How does a protein grip a surface where charged and oily groups sit side by side? Our site, on the UPF0235 protein IRI77_36870 from Bryobacterales, spans strands and helical segments that mix arginines and acids with small hydrophobic side chains. Our binder, a nanobody, has to pay for every polar group it strips of water. All structures and binding outcomes here come from computation, not measurement.

The target sequence: MDLDALRNSLKTDGRLALQIRVIPKSPKTQWAGELGDGSLKVKLAAVPEKGKANEELIRFLAGEFGVRRQQVEIVAGATNPHKQVRIIA

The starting nanobody: QVQLVESGGGLVQAGGSLRLSCAASGSVSRIFDVGWYRQAPGKERELVAAITLRNGRTYYADSVKGRFTISRDNAKNTVYLQMNSLKPEDTAVYYCAALLLNVPGDYWGQGTQVTVSS

Predicted starting complex, target first:
Amino acid sequence: MDLDALRNSLKTDGRLALQIRVIPKSPKTQWAGELGDGSLKVKLAAVPEKGKANEELIRFLAGEFGVRRQQVEIVAGATNPHKQVRIIA
Amino acid sequence: QVQLVESGGGLVQAGGSLRLSCAASGSVSRIFDVGWYRQAPGKERELVAAITLRNGRTYYADSVKGRFTISRDNAKNTVYLQMNSLKPEDTAVYYCAALLLNVPGDYWGQGTQVTVSS
């Protein structure tokens, strides 16, 4: 997983799109590698109920990419462990 | 690979309108978001507007809000930028750029010149 290339792309172009697979009910929110299709895995310290996992994912990605939470949008998969996320810097 | 071709640029008087087109070809199903950027001489390239192709969600820079409208025609694989109430400071080369999931960087078109005279 080359997170620095993604961070540099966000800085240079002002936009980033991520395919994310979430794993809820984890003790700590963290990156967990990637799948064979290139999806980035994220363990979430959140239960998979009404928006809690999504809020934790948004918080985590905002911190990891140095943006505010409102700059992170879950575009697809709000109720699905496979999520598509757009970040605009 | 994705290829993008811009069209619709030209010379227009201040207060006028132009419509830019961005036609995509190649692996178009992989395109997540299309953005319009502009670059004036001696300035950094700036993101002006963007649209997410799946859900139509838009973004606009503050400098163009209320004057520019981005839209899409997914059947034609084309994204449009309607530019109204143009000002001389909108003069720039306008580029469309395609953003793919988990791919660092954009695929860029060649650009189209927009010149707004006073």

Numbering runs sequentially along each chain, without any antibody convention. At the outset, the binder's CDR1 meets the target's Arg15, Arg86 and nearby strand residues, while CDR2 reaches Glu73, Val75 and Ile88. CDR3 follows the strand from Arg15 to Gln19, then touches the helical residues. Each variant is built on the current lead, initially this design, and judged against it.

## Variant 1: Positions 33 and 100

D33T/L100R in the binder is expected to lower affinity sharply. In the lead, Asp33 of CDR1 forms salt bridges with the target's Arg15 and Arg86, while Leu100 of CDR3 only grazes Ala17. The variant has no reliable modelled pose. Removing a negative charge between two arginines is a plausible cause, but this pair cannot separate the substitutions.

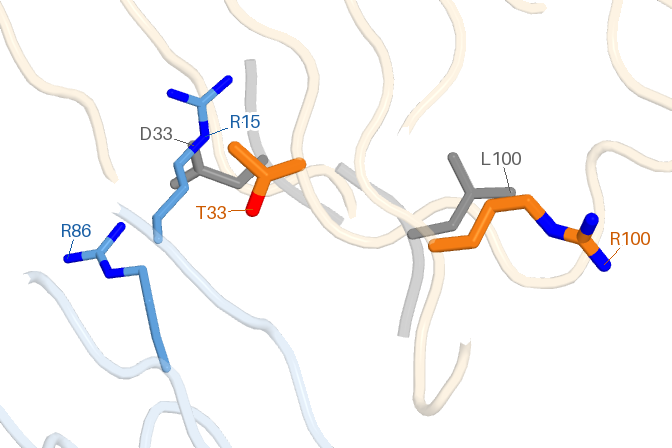
D33T/L100R near the target's Arg15 and Arg86, with old side chains in gray, new ones in orange and target residues in blue. The close-ups each come from a single predicted structure, whose polar contacts are dashed; the discussion ignores those that don't recur across predictions.

## Variant 2: Position 59

Computed scoring places Y59W above the current lead. This CDR2 position rests against the target's Ile88 with either side chain. The larger indole may cover that hydrophobic residue more fully, though no new partner appears. We carry Trp59 forward.

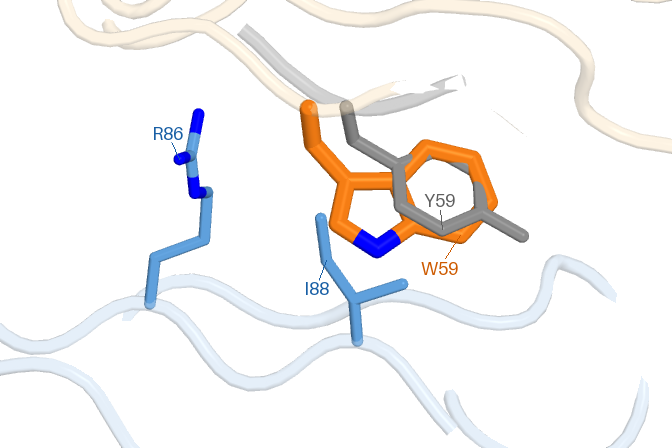
Y59W beside the target's Arg86 and Ile88.

## Variant 3: Position 98

For binding, A98W is predicted to be very harmful. The binder's Ala98, in CDR3, only brushes the target's Arg15, and with tryptophan there the complex cannot be placed with confidence. Perhaps the ring crowds the arginine or distorts the loop. A light contact need not mean spare room.

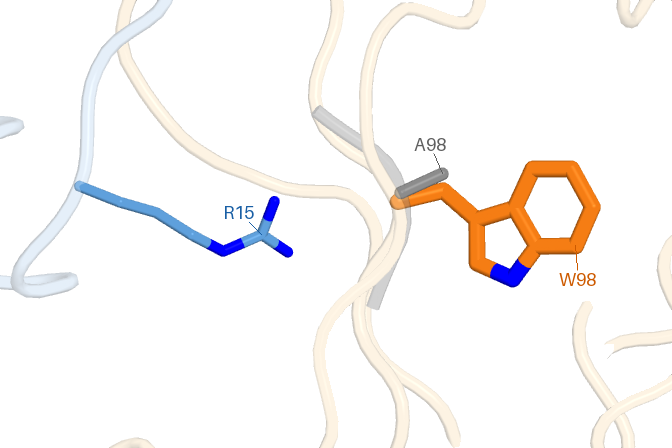
A98W near the target's Arg15.

## Variant 4: Position 101

We try L101N, and modelled binding drops. Leu101 of CDR3 packs against the target's Ala17, Leu18 and Gln84, whereas asparagine only skims these and Gln19. A shorter, polar side chain probably fills this patch poorly. The binder's framework Leu47 picks up a contact with Arg15, but the lead stands.

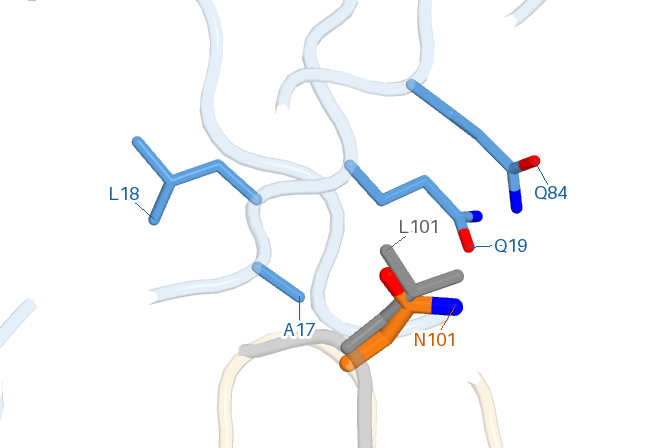
L101N with the target's Ala17, Leu18, Gln19 and Gln84.

## Variant 5: Positions 57 and 106

R57D/D106E is expected to weaken binding. In CDR2, Arg57 forms a salt bridge with the target's Glu73, and aspartate turns that into a meeting of like charges. In CDR3, Glu106 keeps the salt bridge to Arg15 and remains close to the acidic Asp13, but loses the backbone hydrogen bond and packing that Asp106 makes there. The binder's Tyr37 also stops packing on Asp13. Either substitution could be responsible, and we keep neither.

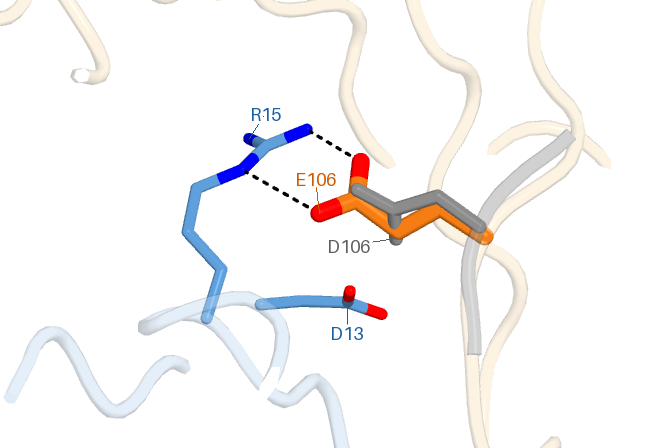
D106E with the target's Asp13 and Arg15.

## Variant 6: Positions 55 and 102

The prediction puts N55W/N102W far below the current lead. Asn55 of CDR2 hydrogen-bonds to the backbone of the target's Val75. Asn102 of CDR3 pairs backbone to backbone with Ala17, packs on Leu18 and Gln19, and hydrogen-bonds to the backbone of Gln19 and Gly38. No dependable pose emerges with the tryptophans. Bulky rings probably cannot reproduce the bonds of these compact amides, though we cannot apportion the loss.

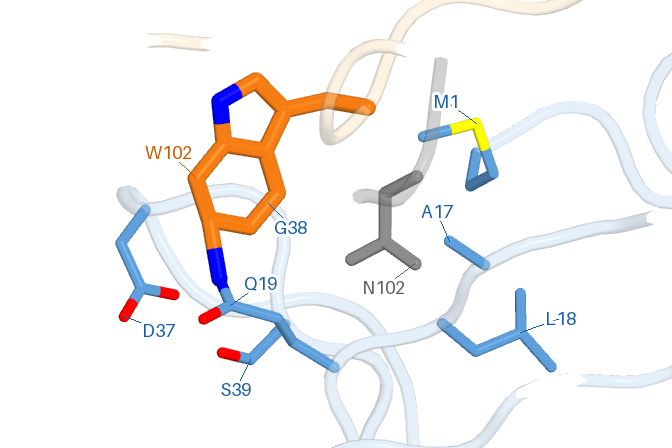
N102W among target residues including Ala17, Leu18, Gln19 and Gly38.

## Variant 7: Position 99

L99I is computed to be detrimental to binding. Both isomers at this CDR3 position lie against the target's Arg15, Leu16 and Ala17, and the binder's Leu47 again gains Arg15, so the contacts don't explain the result. Isoleucine branches nearer the backbone, which may suit the loop less well. Leucine stays.

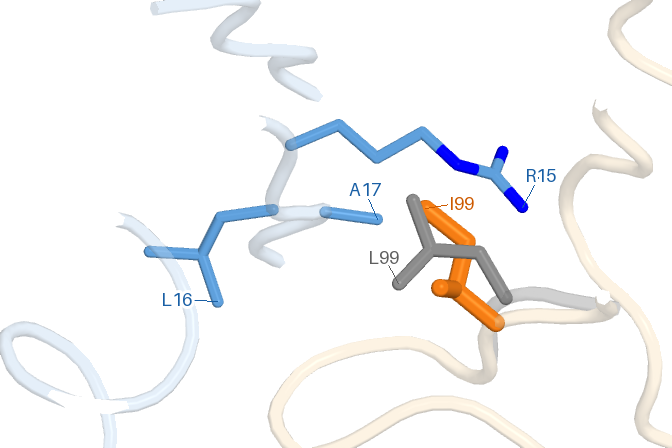
L99I along the target's Arg15, Leu16 and Ala17.

## Variant 8: Position 101 again

With L101F, predicted binding falls. Phenylalanine keeps the contacts with the target's Ala17, Leu18 and Gln84, and adds Gln19. Elsewhere, however, the binder's Phe32 loses Gln84, and its Asn55 loses the hydrogen bond to Val75. Taken with the asparagine result, this suggests that the spot needs leucine's size and shape as well as its hydrophobicity.

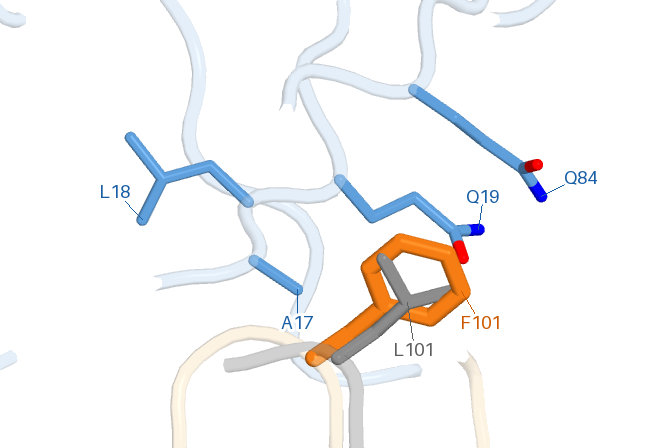
L101F with the target's Ala17, Leu18, Gln19 and Gln84.

## Variant 9: Positions 58 and 106

T58P/D106S is expected to raise affinity. Ser106 gives up the salt bridge to the target's Arg15, but it also removes a negative charge beside Asp13, adding a hydrogen bond to that residue while retaining the backbone one. The binder's Leu47 now packs on Arg15. In CDR2, Thr58 only grazes Arg86, and proline makes no consistent contact. Relief of repulsion is an attractive explanation, but proline could also help by stiffening the backbone. Both substitutions enter the lead.

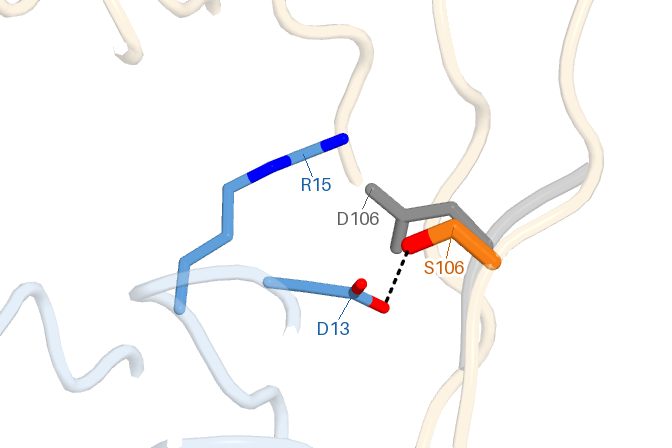
D106S with the target's Asp13 and Arg15.

## Variant 10: Position 57

Computed scoring places R57H about level with the current lead. Histidine trades the salt bridge with the target's Glu73 for a hydrogen bond and packing. Meanwhile the binder's Thr52 loses its hydrogen bond to Arg86, and Ser106 its backbone bond to Asp13. A full positive charge seems dispensable here. The lead is unchanged.

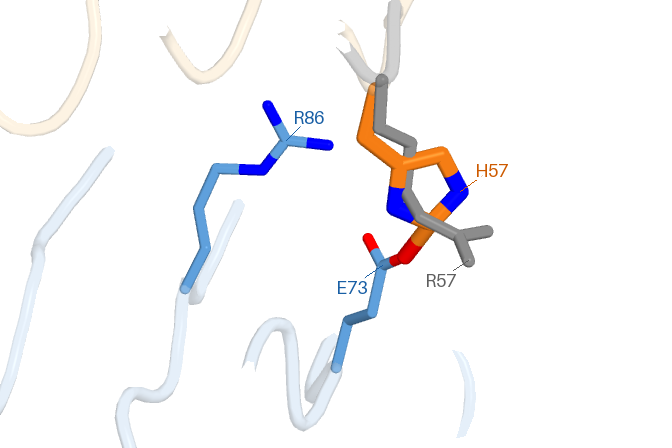
R57H near the target's Glu73 and Arg86.

## Variant 11: Positions 57 and 59

For binding, R57H/W59Y is predicted to matter little. His57 again replaces the salt bridge by bonding to and packing on the target's Glu73. Tyr59 covers Ile88 as tryptophan does, and the binder's Arg54 gains a contact with Ala76. Tryptophan's earlier advantage is not evident in this setting, so it may depend on its neighbours. We stay with the lead.

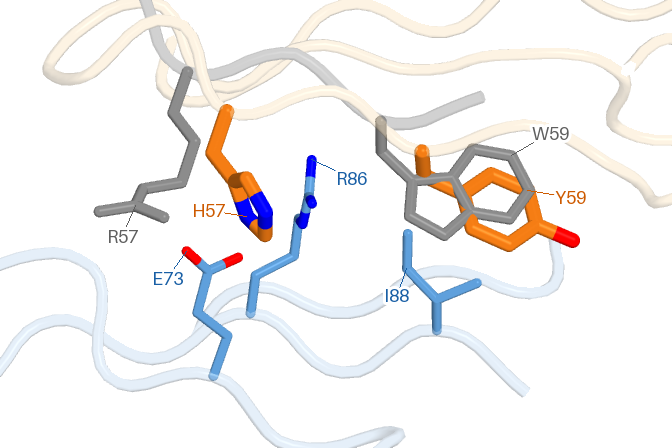
R57H/W59Y with the target's Glu73, Arg86 and Ile88.

## Variant 12: Position 32

We try F32R, and modelled binding drops steeply. Phe32 of CDR1 sits against the target's Ala17, Val75 and Gln84, bridging separate stretches of strand. The arginine variant yields no trustworthy pose. It would likely bury a charge on a largely nonpolar patch, close to the target's own Arg86.

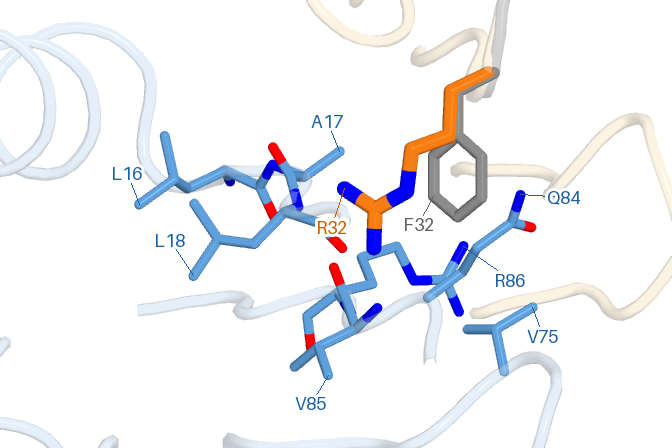
F32R, laid onto the earlier design's pose, among target residues including Ala17, Val75, Gln84 and Arg86.

## Variant 13: Positions 57 and 59 again

R57S/W59Y is expected to leave affinity roughly intact. In place of the salt bridge, Ser57 hydrogen-bonds to the target's Glu73, and its backbone bonds to Arg86. Tyr59 holds on to Ile88. The binder's Thr52 switches from hydrogen bonding to packing against Arg86, and its Arg54 meets Ala76. Even a small hydrogen-bond donor appears sufficient opposite Glu73, but the lead remains as it is.

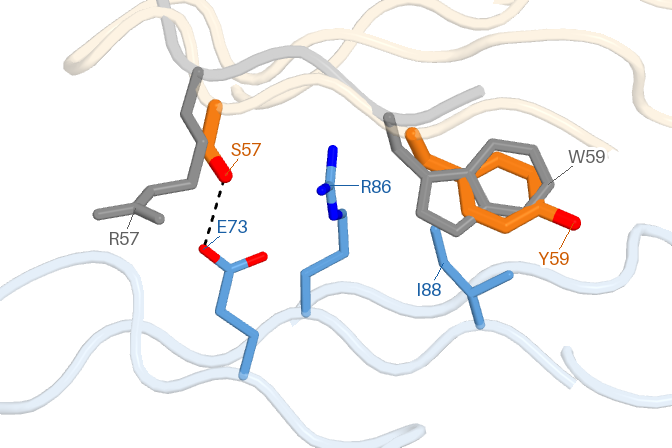
R57S/W59Y with the target's Glu73, Arg86 and Ile88.

## Variant 14: Positions 57 and 100

The prediction ranks R57H/L100R above the current lead. His57 exchanges the salt bridge for a hydrogen bond to the target's Glu73 and packs on both Glu73 and Val75, while the binder's Thr52 loses its bond to Arg86. Arg100, like leucine, only brushes Ala17.

Since R57H alone makes little predicted difference, Arg100 appears to contribute, at least alongside histidine, though its contacts don't show how. Its acceptance here also points toward D33T as the trouble in our first variant. We carry both substitutions forward.

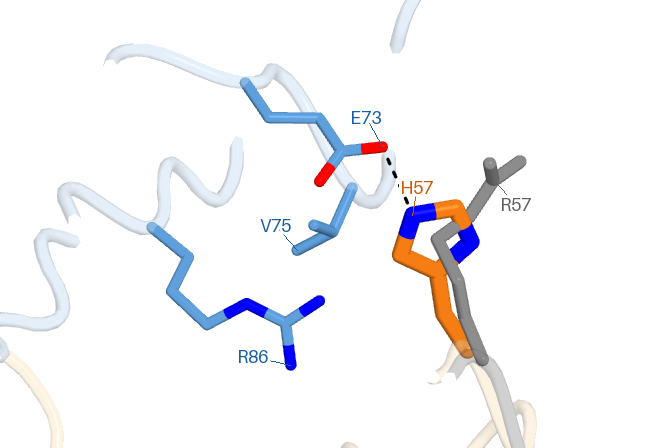
R57H with the target's Glu73, Val75 and Arg86.

## Variant 15: Position 33

D33E is computed to benefit binding. Glutamate preserves the salt bridges to the target's Arg15 and Arg86, and the binder gains further contacts with Arg86, a backbone hydrogen bond from Pro58 and packing from Trp59. The extra methylene may let the arginine settle closer to CDR2 without giving up its charge partner. Glu33 joins the lead.

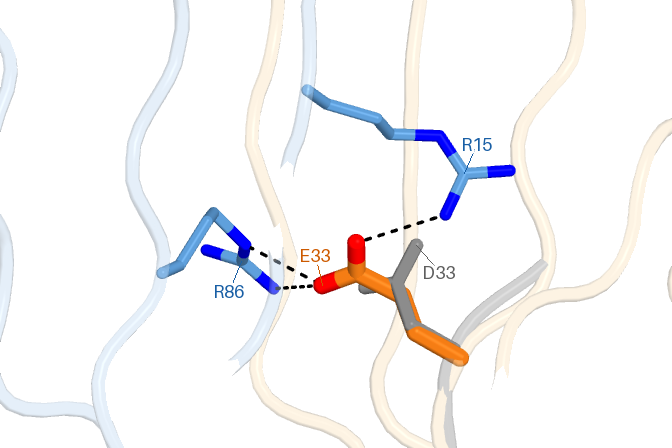
D33E with the target's Arg15 and Arg86.

## Variant 16: Positions 33 and 99

With E33G/L99H, predicted binding falls a long way, and no convincing pose is found. Glycine removes the carboxylate that pairs with the target's Arg15 and Arg86. Histidine puts a polar ring where Leu99 lies along Arg15, Leu16 and Ala17. Either could be costly, although both variants lacking an acid at position 33 fare very badly. We keep neither substitution.

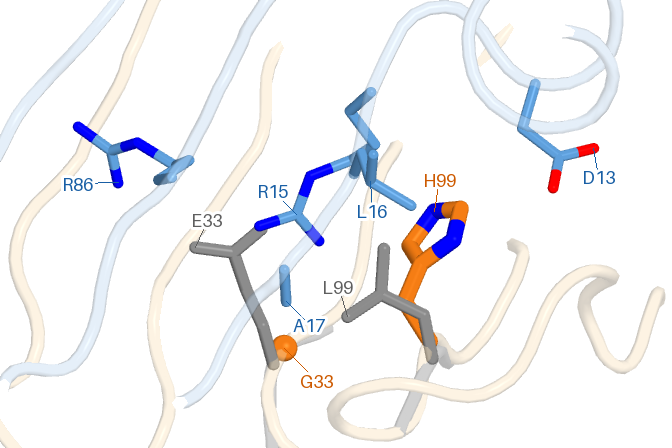
E33G/L99H with the target's Asp13, Arg15, Leu16, Ala17 and Arg86.

## What the target asks of a binder

The best design overall is variant 15, carrying D33E/R57H/T58P/W59 in CDR1 and CDR2, where Trp59 comes from Y59W, and L100R/D106S in CDR3. It is predicted to bind far better than the starting nanobody, with a confidently modelled interface.

Its sequence: QVQLVESGGGLVQAGGSLRLSCAASGSVSRIFEVGWYRQAPGKERELVAAITLRNGHPWYADSVKGRFTISRDNAKNTVYLQMNSLKPEDTAVYYCAALRLNVPGSYWGQGTQVTVSS

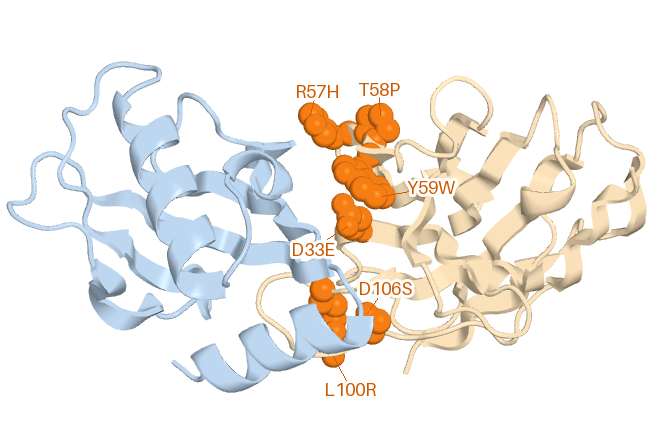
The final complex, with the target in pale blue, the binder in pale orange and side chains that differ from the start as orange spheres.

The predictions favor an acid at binder position 33, preferably glutamate, to pair with the target's Arg15 and Arg86. Around it they favor well-fitted hydrophobic residues: Phe32 over Ala17 and Val75, Leu99 and Leu101 along the strand from Arg15 to Gln19, and an aromatic at 59 against Ile88.

Polar positions appear to need a matching partner. The favored design retains Asn55 and Asn102 against the target's backbone, offers Glu73 a hydrogen-bond donor at 57, and meets Asp13 with a neutral serine at 106. The evidence for these asparagines, for Ser106 and for the accompanying Pro58 and Arg100 comes only from paired substitutions.

The predictions argue against arginine at 32, tryptophan at 98 and even modest reshaping of the leucines at 99 and 101. More tentatively, they discourage removing the acid at 33, replacing the two asparagines with large rings, or setting a binder carboxylate against the target's Asp13 or Glu73.